A helical minibinder against a Synechococcus tetratricopeptide repeat protein

The surface that this binder covers is made of helices and neighbouring loops, with exposed leucine, methionine and phenylalanine side chains lying among charged groups. It belongs to a tetratricopeptide repeat family protein from an unclassified Synechococcus. The binder, a miniprotein of 70 residues, lays two helices against it.

Target sequence: MLMAGCQSKQPPTPANTSTPLVSSCLGDFRMRDLELMFERCDEAIEQTPNQADLHRDRALVLTLRGDQAKACEDVEVALSLLKQSKQPVDPMLQHELQVRQSTCKQSRTMAESD

Starting binder sequence: MSERRRRLLEALRELLRALKRHRKIYAAAVAKMSPEEAEEFRKQAAKYIERDRFLLRKIREALEAEEEEE

Backbone model:
């Protein structure tokens, strides 16, 4: 009876009911509402400033708004938080942030190497 | 093309590029773990994977809505 669907039914989160974290910043994700999404990410970060994946989410919103410079700042903040963490770092989150960081560095280098 | 559509396509491409290596990183990490370590890692990874799937779905939905805006 343990995992027999009584405790986890068929919600979108197969592992557990951690959906709030996934949508705490991007819950009503709609492209028309980028300002609202940014404000929600800003509030979530104020409540939990050391949660690196929130900075990753805000970076996405900033990229969608066309503010790549600020998005790259959030990528650096997220990477810094992972370095300071005393808990095991999620290597998939770390990898995504490193990919975004590399994209940020390539954008600056391509603009300057012309 | 609209500025919104351009930003959606850029975000989609960047997310897909990042996801391209997640399976390899996951497999490599799990291969070096004990069963107990792999179990804990799987719980954390599921949360991250769900967030990425959510983002992909939302970006695709937004792109489809832009195409229906005739």
């Amino acid at each position: 009876m343990l995992m027999a669907g009584c405790q986890s039914k068929q919600p979108p989160t197969p592992a557990n009911t951690s959906t709030p974290l996934v949508s705490s910043c991007l819950g009503d994700f709609r492209m028309r509402d980028l300002e609202l999404m940014f404000e929600r990410c800003d509030e979530a970060i104020e409540q939990t400033p050391n949660q690196a994946d929130l900075h990753r989410d805000r970076a996405l919103v900033l990229t969608l708004r066309g503010d790549q410079a600020k998005a790259c700042e959030d990528v650096e903040v997220a990477l810094s938080l992972l370095k300071q963490s005393k808990q095991p770092v999620d290597p998939m989150l770390q990898h995504e942030l490193q990919v975004r960081q590399s994209t940020c560095k390539q954008s600056r280098t391509m603009a300057e190497s012309d | 093309m609209s500025e919104r559509r351009r930003r959606l396509l850029e975000a989609l491409r960047e997310l897909l590029r990042a996801l391209k290596r997640h399976r390899k990183i996951y497999a490599a990490a799990v291969a070096k773990m004990s069963p107990e370590e792999a179990e804990e890692f799987r719980k954390q990874a599921a949360k991250y994977i769900e967030r990425d799937r959510f983002l992909l779905r939302k970006i695709r939905e937004a792109l489809e809505a832009e195409e229906e805006e005739e």

The structures described here and the effect of every mutation are computed predictions, not measurements. Each design is made from, and compared with, the best one so far, called the baseline.

The first design carries R51→V, which decreases the binder's predicted affinity. In the baseline, R51 on helix 2 forms salt bridges with target D53 and D57, despite lying near the like charge of target R56. Valine has neither the reach nor the charge for these pairings, and the mutant cannot be placed reliably on the target.

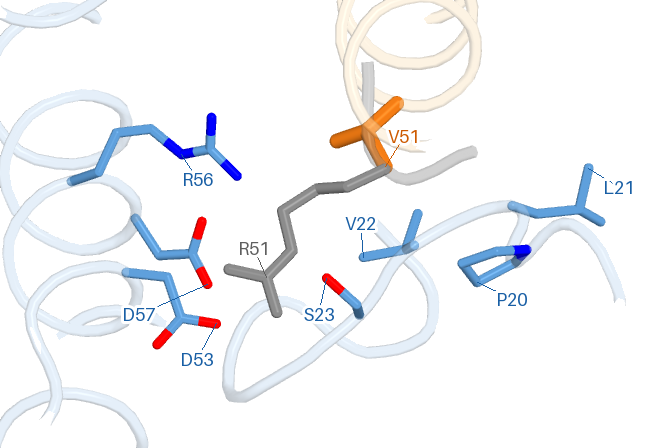
R51→V is shown with the old side chain in gray, the new one in orange, and target residues including D53, R56 and D57 in blue. Throughout, dashed lines are the polar contacts of just the one model drawn; the text counts only contacts that most of the models share.

Following E14→H, the target is expected to be bound worse than by the baseline. E14, on binder helix 1, packs against target R100 and forms a salt bridge with it. A mostly neutral histidine would give up that attraction, which may be why no dependable binding arrangement emerges.

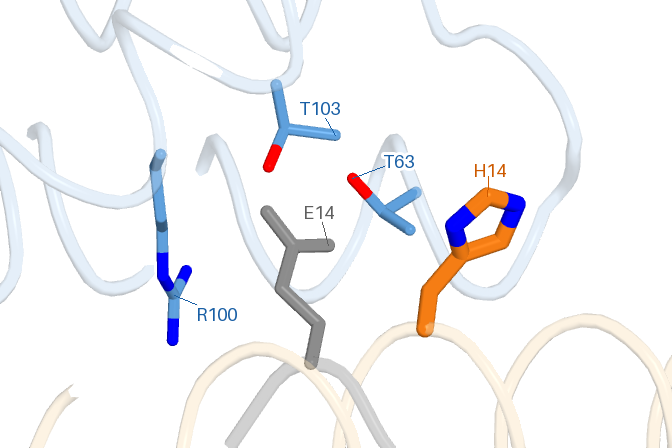
E14→H is shown with target T63, R100 and T103.

E14→D + R17→K + L55→F makes predicted binding weaker. The first two mutations keep their charges but shorten the side chains that reach target R100 and T103. The third puts a ring where helix 2 meets target L26 and L60. The new contacts are uncertain, and the loss cannot be assigned to any one mutation.

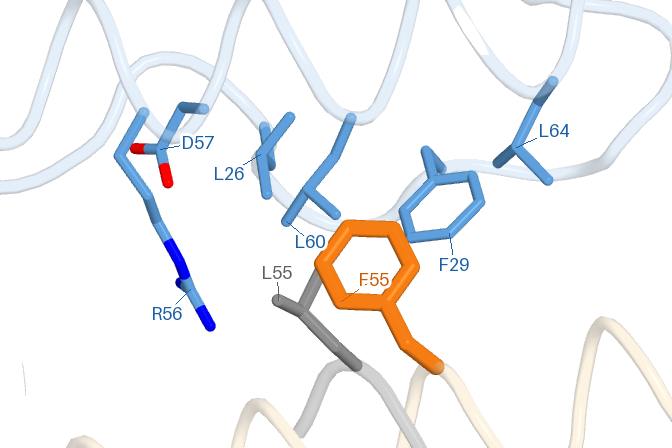
L55→F is shown among target L26, F29, L60 and L64.

With R17→S present, the binder's modelled hold loosens. Binder R17 hydrogen bonds to target T103, across a gap that serine is probably too short to span. The mutant's position is too uncertain to confirm this.

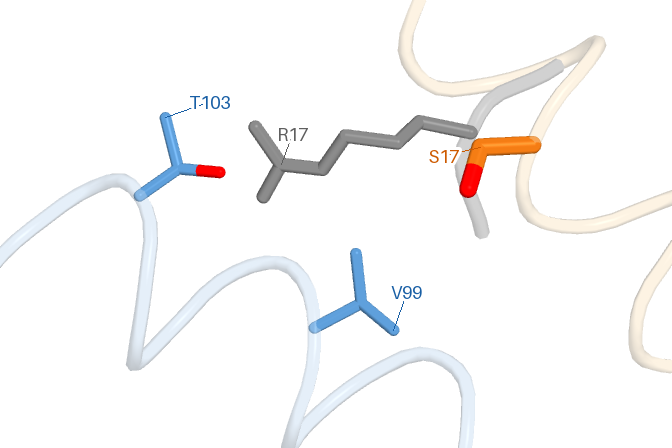
R17→S is shown beside target V99 and T103.

As for E50→N, the binder ends up with poorer predicted binding. The mutation removes a negative charge from helix 2 and leaves the complex ill defined. Binder E50 has no consistent partner on the target, so the contacts do not explain the result.

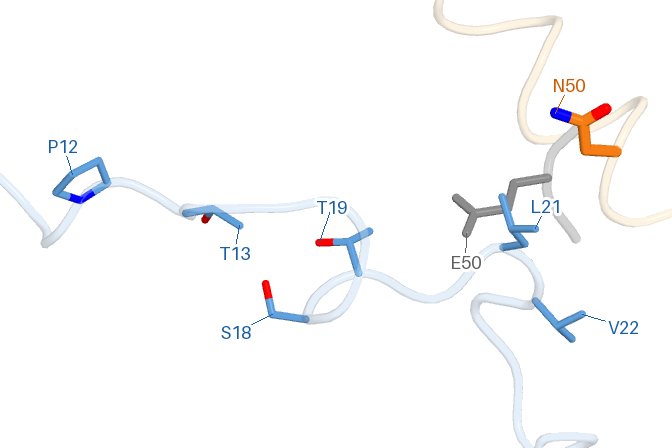
E50→N is shown with target T19, L21 and V22.

The verdict on F41→V + E50→Q is a predicted loss of affinity. Binder F41 rests against target P91, a favourable pairing of rings that valine cannot reproduce. No trustworthy placement results, though the cause could equally lie at binder position 50, where an amide has already fared poorly.

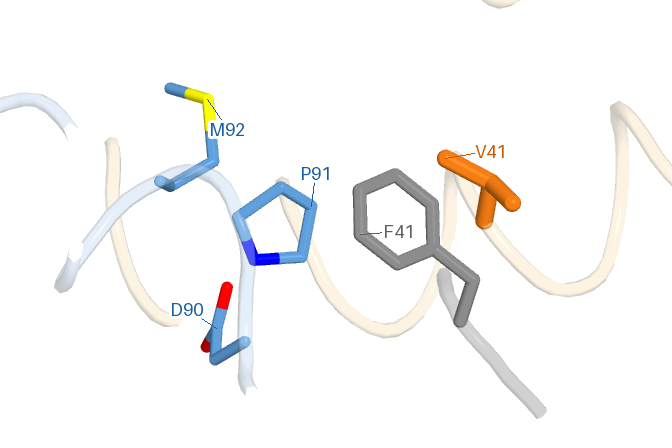
F41→V is shown with target D90, P91 and M92.

Within the binder, R51→Q + F54→H lowers the computed affinity. Glutamine cannot keep the salt bridges to target D53 and D57, and histidine offers target F29 a more polar neighbour than phenylalanine. Either could contribute, and the mutant's contacts remain unresolved.

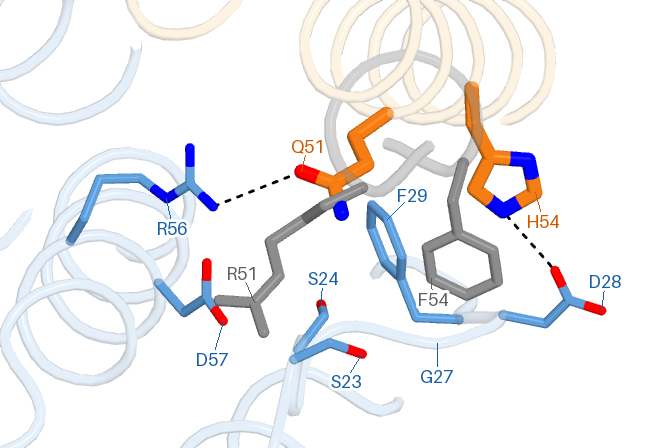
R51→Q + F54→H is shown with target F29, R56 and D57.

After F54→M, the target is predicted to be held less well than by the baseline. A flexible methionine may be a poor substitute for a ring against target F29, although this complex too is uncertain. The starting sequence remains the baseline.

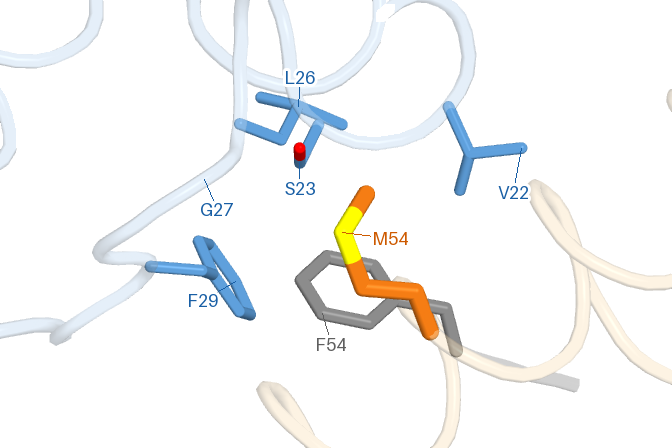
F54→M is laid onto the earlier design's pose, with target V22, L26 and F29.

Y48→H makes modelled binding stronger. The tyrosine on binder helix 2 only grazes target R56, D90 and L93, whereas histidine settles against M92 and L93. The smaller ring seems to seat the binder better. Elsewhere, binder R7 gains a hydrogen bond to the backbone of target R65 and binder R17 meets target V99, while binder A62 leaves target M31. This design becomes the baseline.

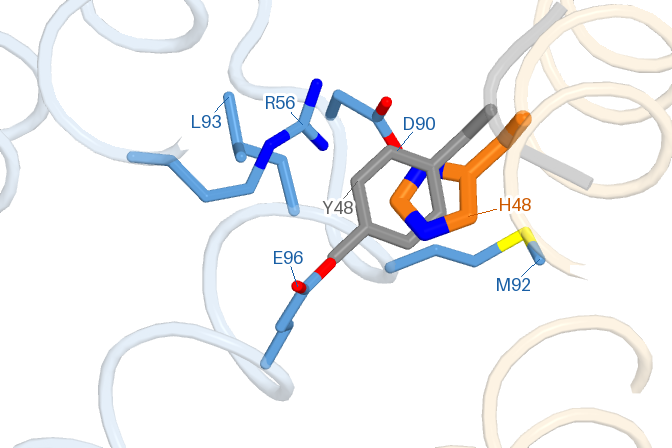
Y48→H is shown among target R56, D90, M92 and L93.

Provided E10→I is present, the binder's hold is expected to tighten. The glutamate on helix 1 scarcely reaches target T103, but isoleucine packs against target T63, and binder F54 picks up target D28. The benefit plausibly comes from trading a little-used charge for a branched hydrocarbon suited to threonine's methyl group. The mutation is carried forward.

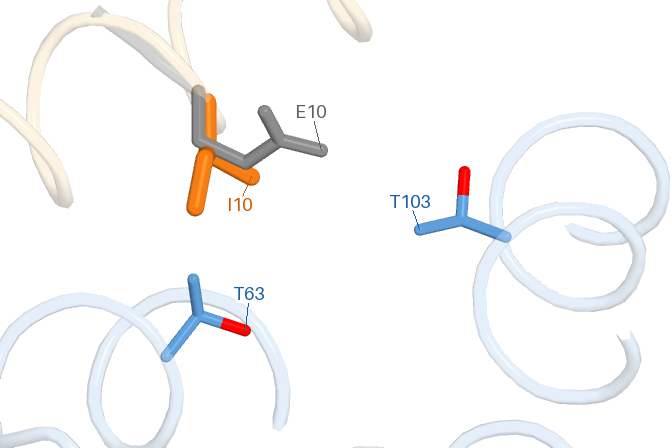
E10→I is shown with target T63 and T103.

As for R21→K + L55→I, the binder is predicted to bind about as well as before. Lysine lies against target H95 just as arginine does. Isoleucine keeps the leucine's contacts with target L26 and F29 and adds L60. These conservative exchanges bring no net gain, and the baseline stands.

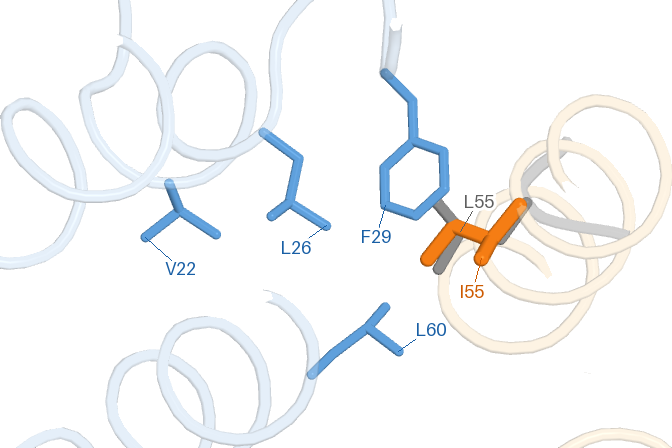
L55→I is shown with target V22, L26, F29 and L60.

For H22→L, the prediction is worse binding. On helix 1, leucine packs against target M92, which histidine only brushes, but contacts shift elsewhere. Binder L8 leaves target L64, binder I25 leaves target P91, and binder E14 loses a hydrogen bond to target T103. New packing at target L60, L64 and V99 apparently fails to compensate, and the design is set aside.

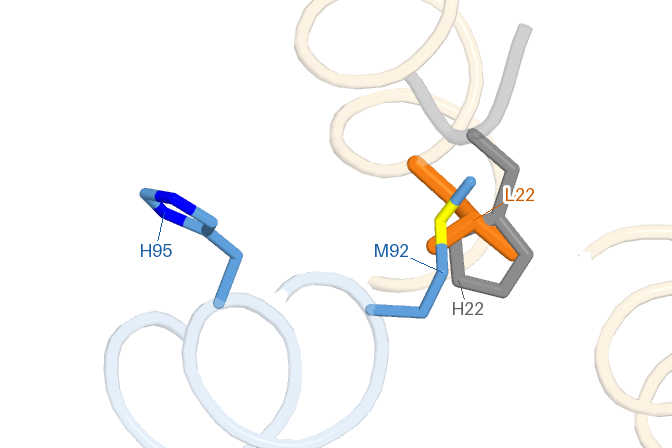
H22→L is shown beside target M92 and H95.

The R7→K mutation sharply decreases predicted affinity. The arginine, early in binder helix 1, lies along target L64, R65 and G66 and hydrogen bonds to the backbone of R65. Lysine retains only the G66 contact, and binder F54 loses target D28. Since the charge is unchanged, the lost hydrogen bond and packing are the likelier cause. The baseline keeps its arginine.

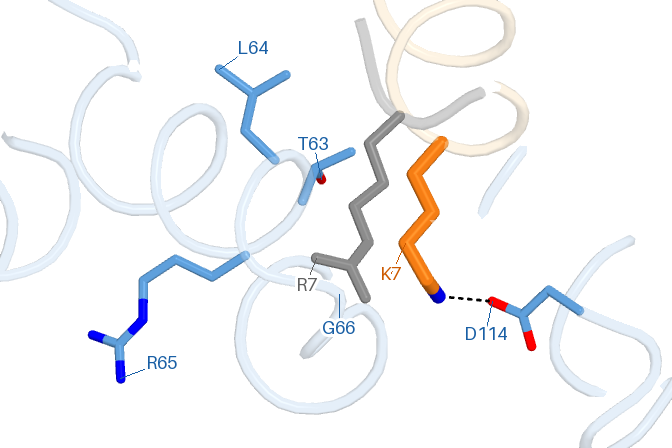
R7→K is shown with target L64, R65 and G66.

Following R7→N + A18→I, the target is expected to be bound better than by the baseline. Asparagine packs against target L64 and hydrogen bonds to its backbone, preserving the kind of attachment that arginine provides. Farther along helix 1, isoleucine keeps the alanine's contact with target E96 and adds packing on V99 and a backbone hydrogen bond with H95. Binder A11 and L55 also gain target L64 and L60, respectively. Neither mutation can be credited alone, and both enter the baseline.

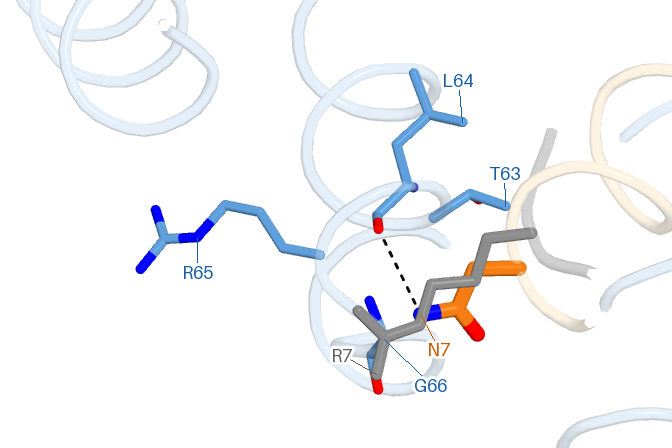
R7→N is shown with target T63, L64, R65 and G66.

I18→R + H48→A + K58→M makes computed binding weaker. Arginine gains a salt bridge to target E96 but gives up V99, while methionine, like lysine, lies against target F29. Alanine loses the hydrogen bond that binder H48 now makes to target D90, along with its packing on M92 and L93. Binder A45 and I49 also leave target M92. Emptying this patch is a plausible cause, though not an isolated one, and none of the mutations is kept.

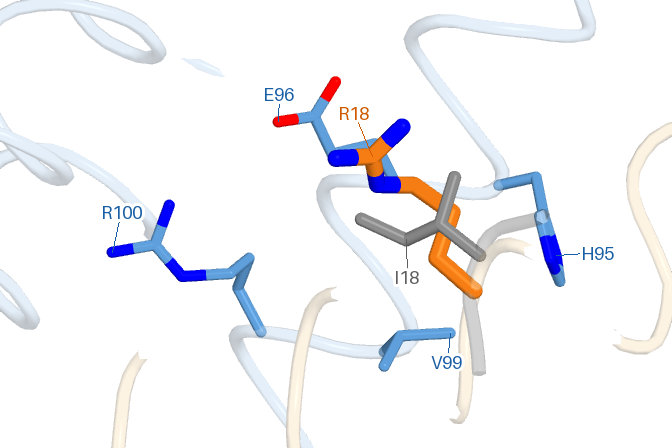
I18→R is shown with target H95, E96, V99 and R100.

With L8→I + H22→L + E66→Q in place, the predicted hold tightens. Binder I8 keeps target M31 but gives up L64, binder L22 packs against target M92, and position 66 has no lasting target contact before or after. Binder E14 also stops packing against target R100, so the contacts hardly explain the gain. H22→L is unfavourable alone in an earlier baseline, so its effect either depends on context or is outweighed here. All three mutations are carried forward.

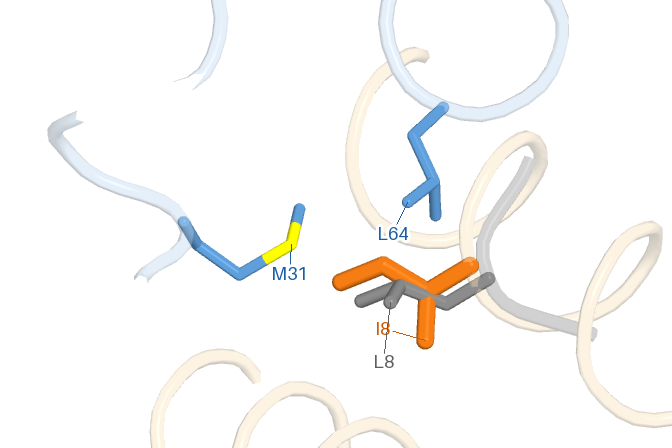
L8→I is shown with target M31 and L64.

As for N7→L + K58→Y, the binder ends up with far worse predicted binding. Tyrosine spreads over target F29, R30 and M31 and hydrogen bonds to that loop's backbone. The leucine side chain, however, cannot keep the hydrogen bond to target L64 and touches only G66. Binder I10, A11 and H48 lose target T63, L64 and L93, respectively. The resemblance to R7→K points to position 7, although the tyrosine may share the blame. The baseline is unchanged.

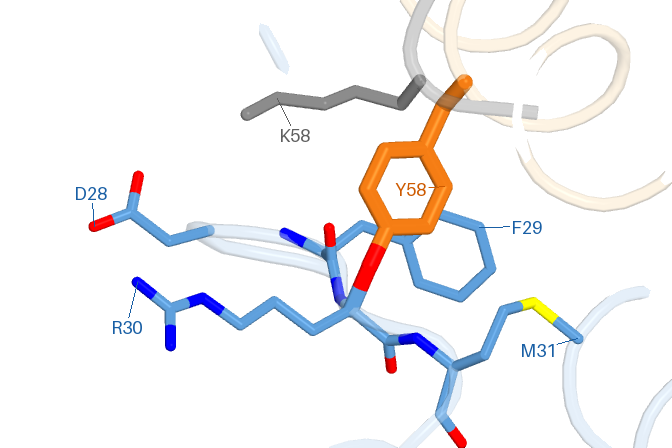
K58→Y is shown with target D28, F29, R30 and M31.

The best design overall is therefore R7→N + L8→I + E10→I + A18→I + H22→L + Y48→H + E66→Q. It is predicted to bind far better than the starting design, and its interface is modelled with confidence.

Final binder sequence: MSERRRNILIALRELLRILKRLRKIYAAAVAKMSPEEAEEFRKQAAKHIERDRFLLRKIREALEAQEEEE

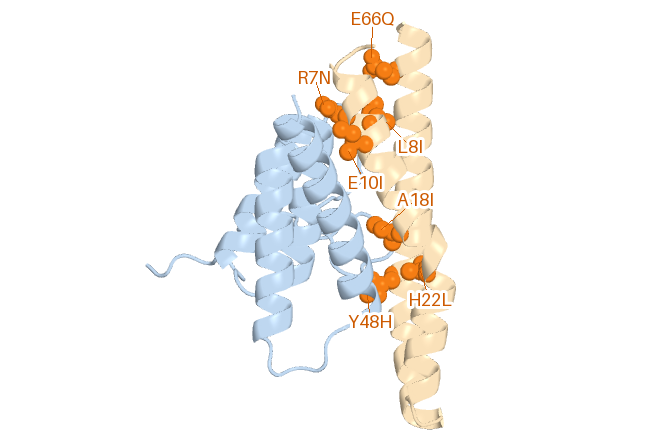
The whole final complex is shown with the target in pale blue, the binder in pale orange, and the side chains that differ from the start as orange spheres.

Against this target, the predictions favour a side chain at binder position 7 that hydrogen bonds to the backbone at target L64 or R65, as asparagine and arginine do. Along the rest of helix 1, they favour isoleucine at 10 against target T63, glutamate at 14 paired with target R100, and a long arginine at 17 reaching target V99 and Q106. Binder I18 and L22 supply nonpolar packing on target V99 and M92, though each is favoured only in combination with other mutations.

On helix 2, the predictions favour histidine at 48 against target D90, M92 and L93, arginine at 51 within reach of target D57 and E96, and phenylalanine at 54, joined by binder L55 and I59, around target F29. They argue against removing the paired charges at binder positions 14 and 51, shortening the arginine at 17, replacing the ring at 54 or, for reasons unexplained, putting an amide at 50. The sharpest predicted losses come in designs with lysine or leucine at position 7, where the hydrogen bond to the target's backbone is missing.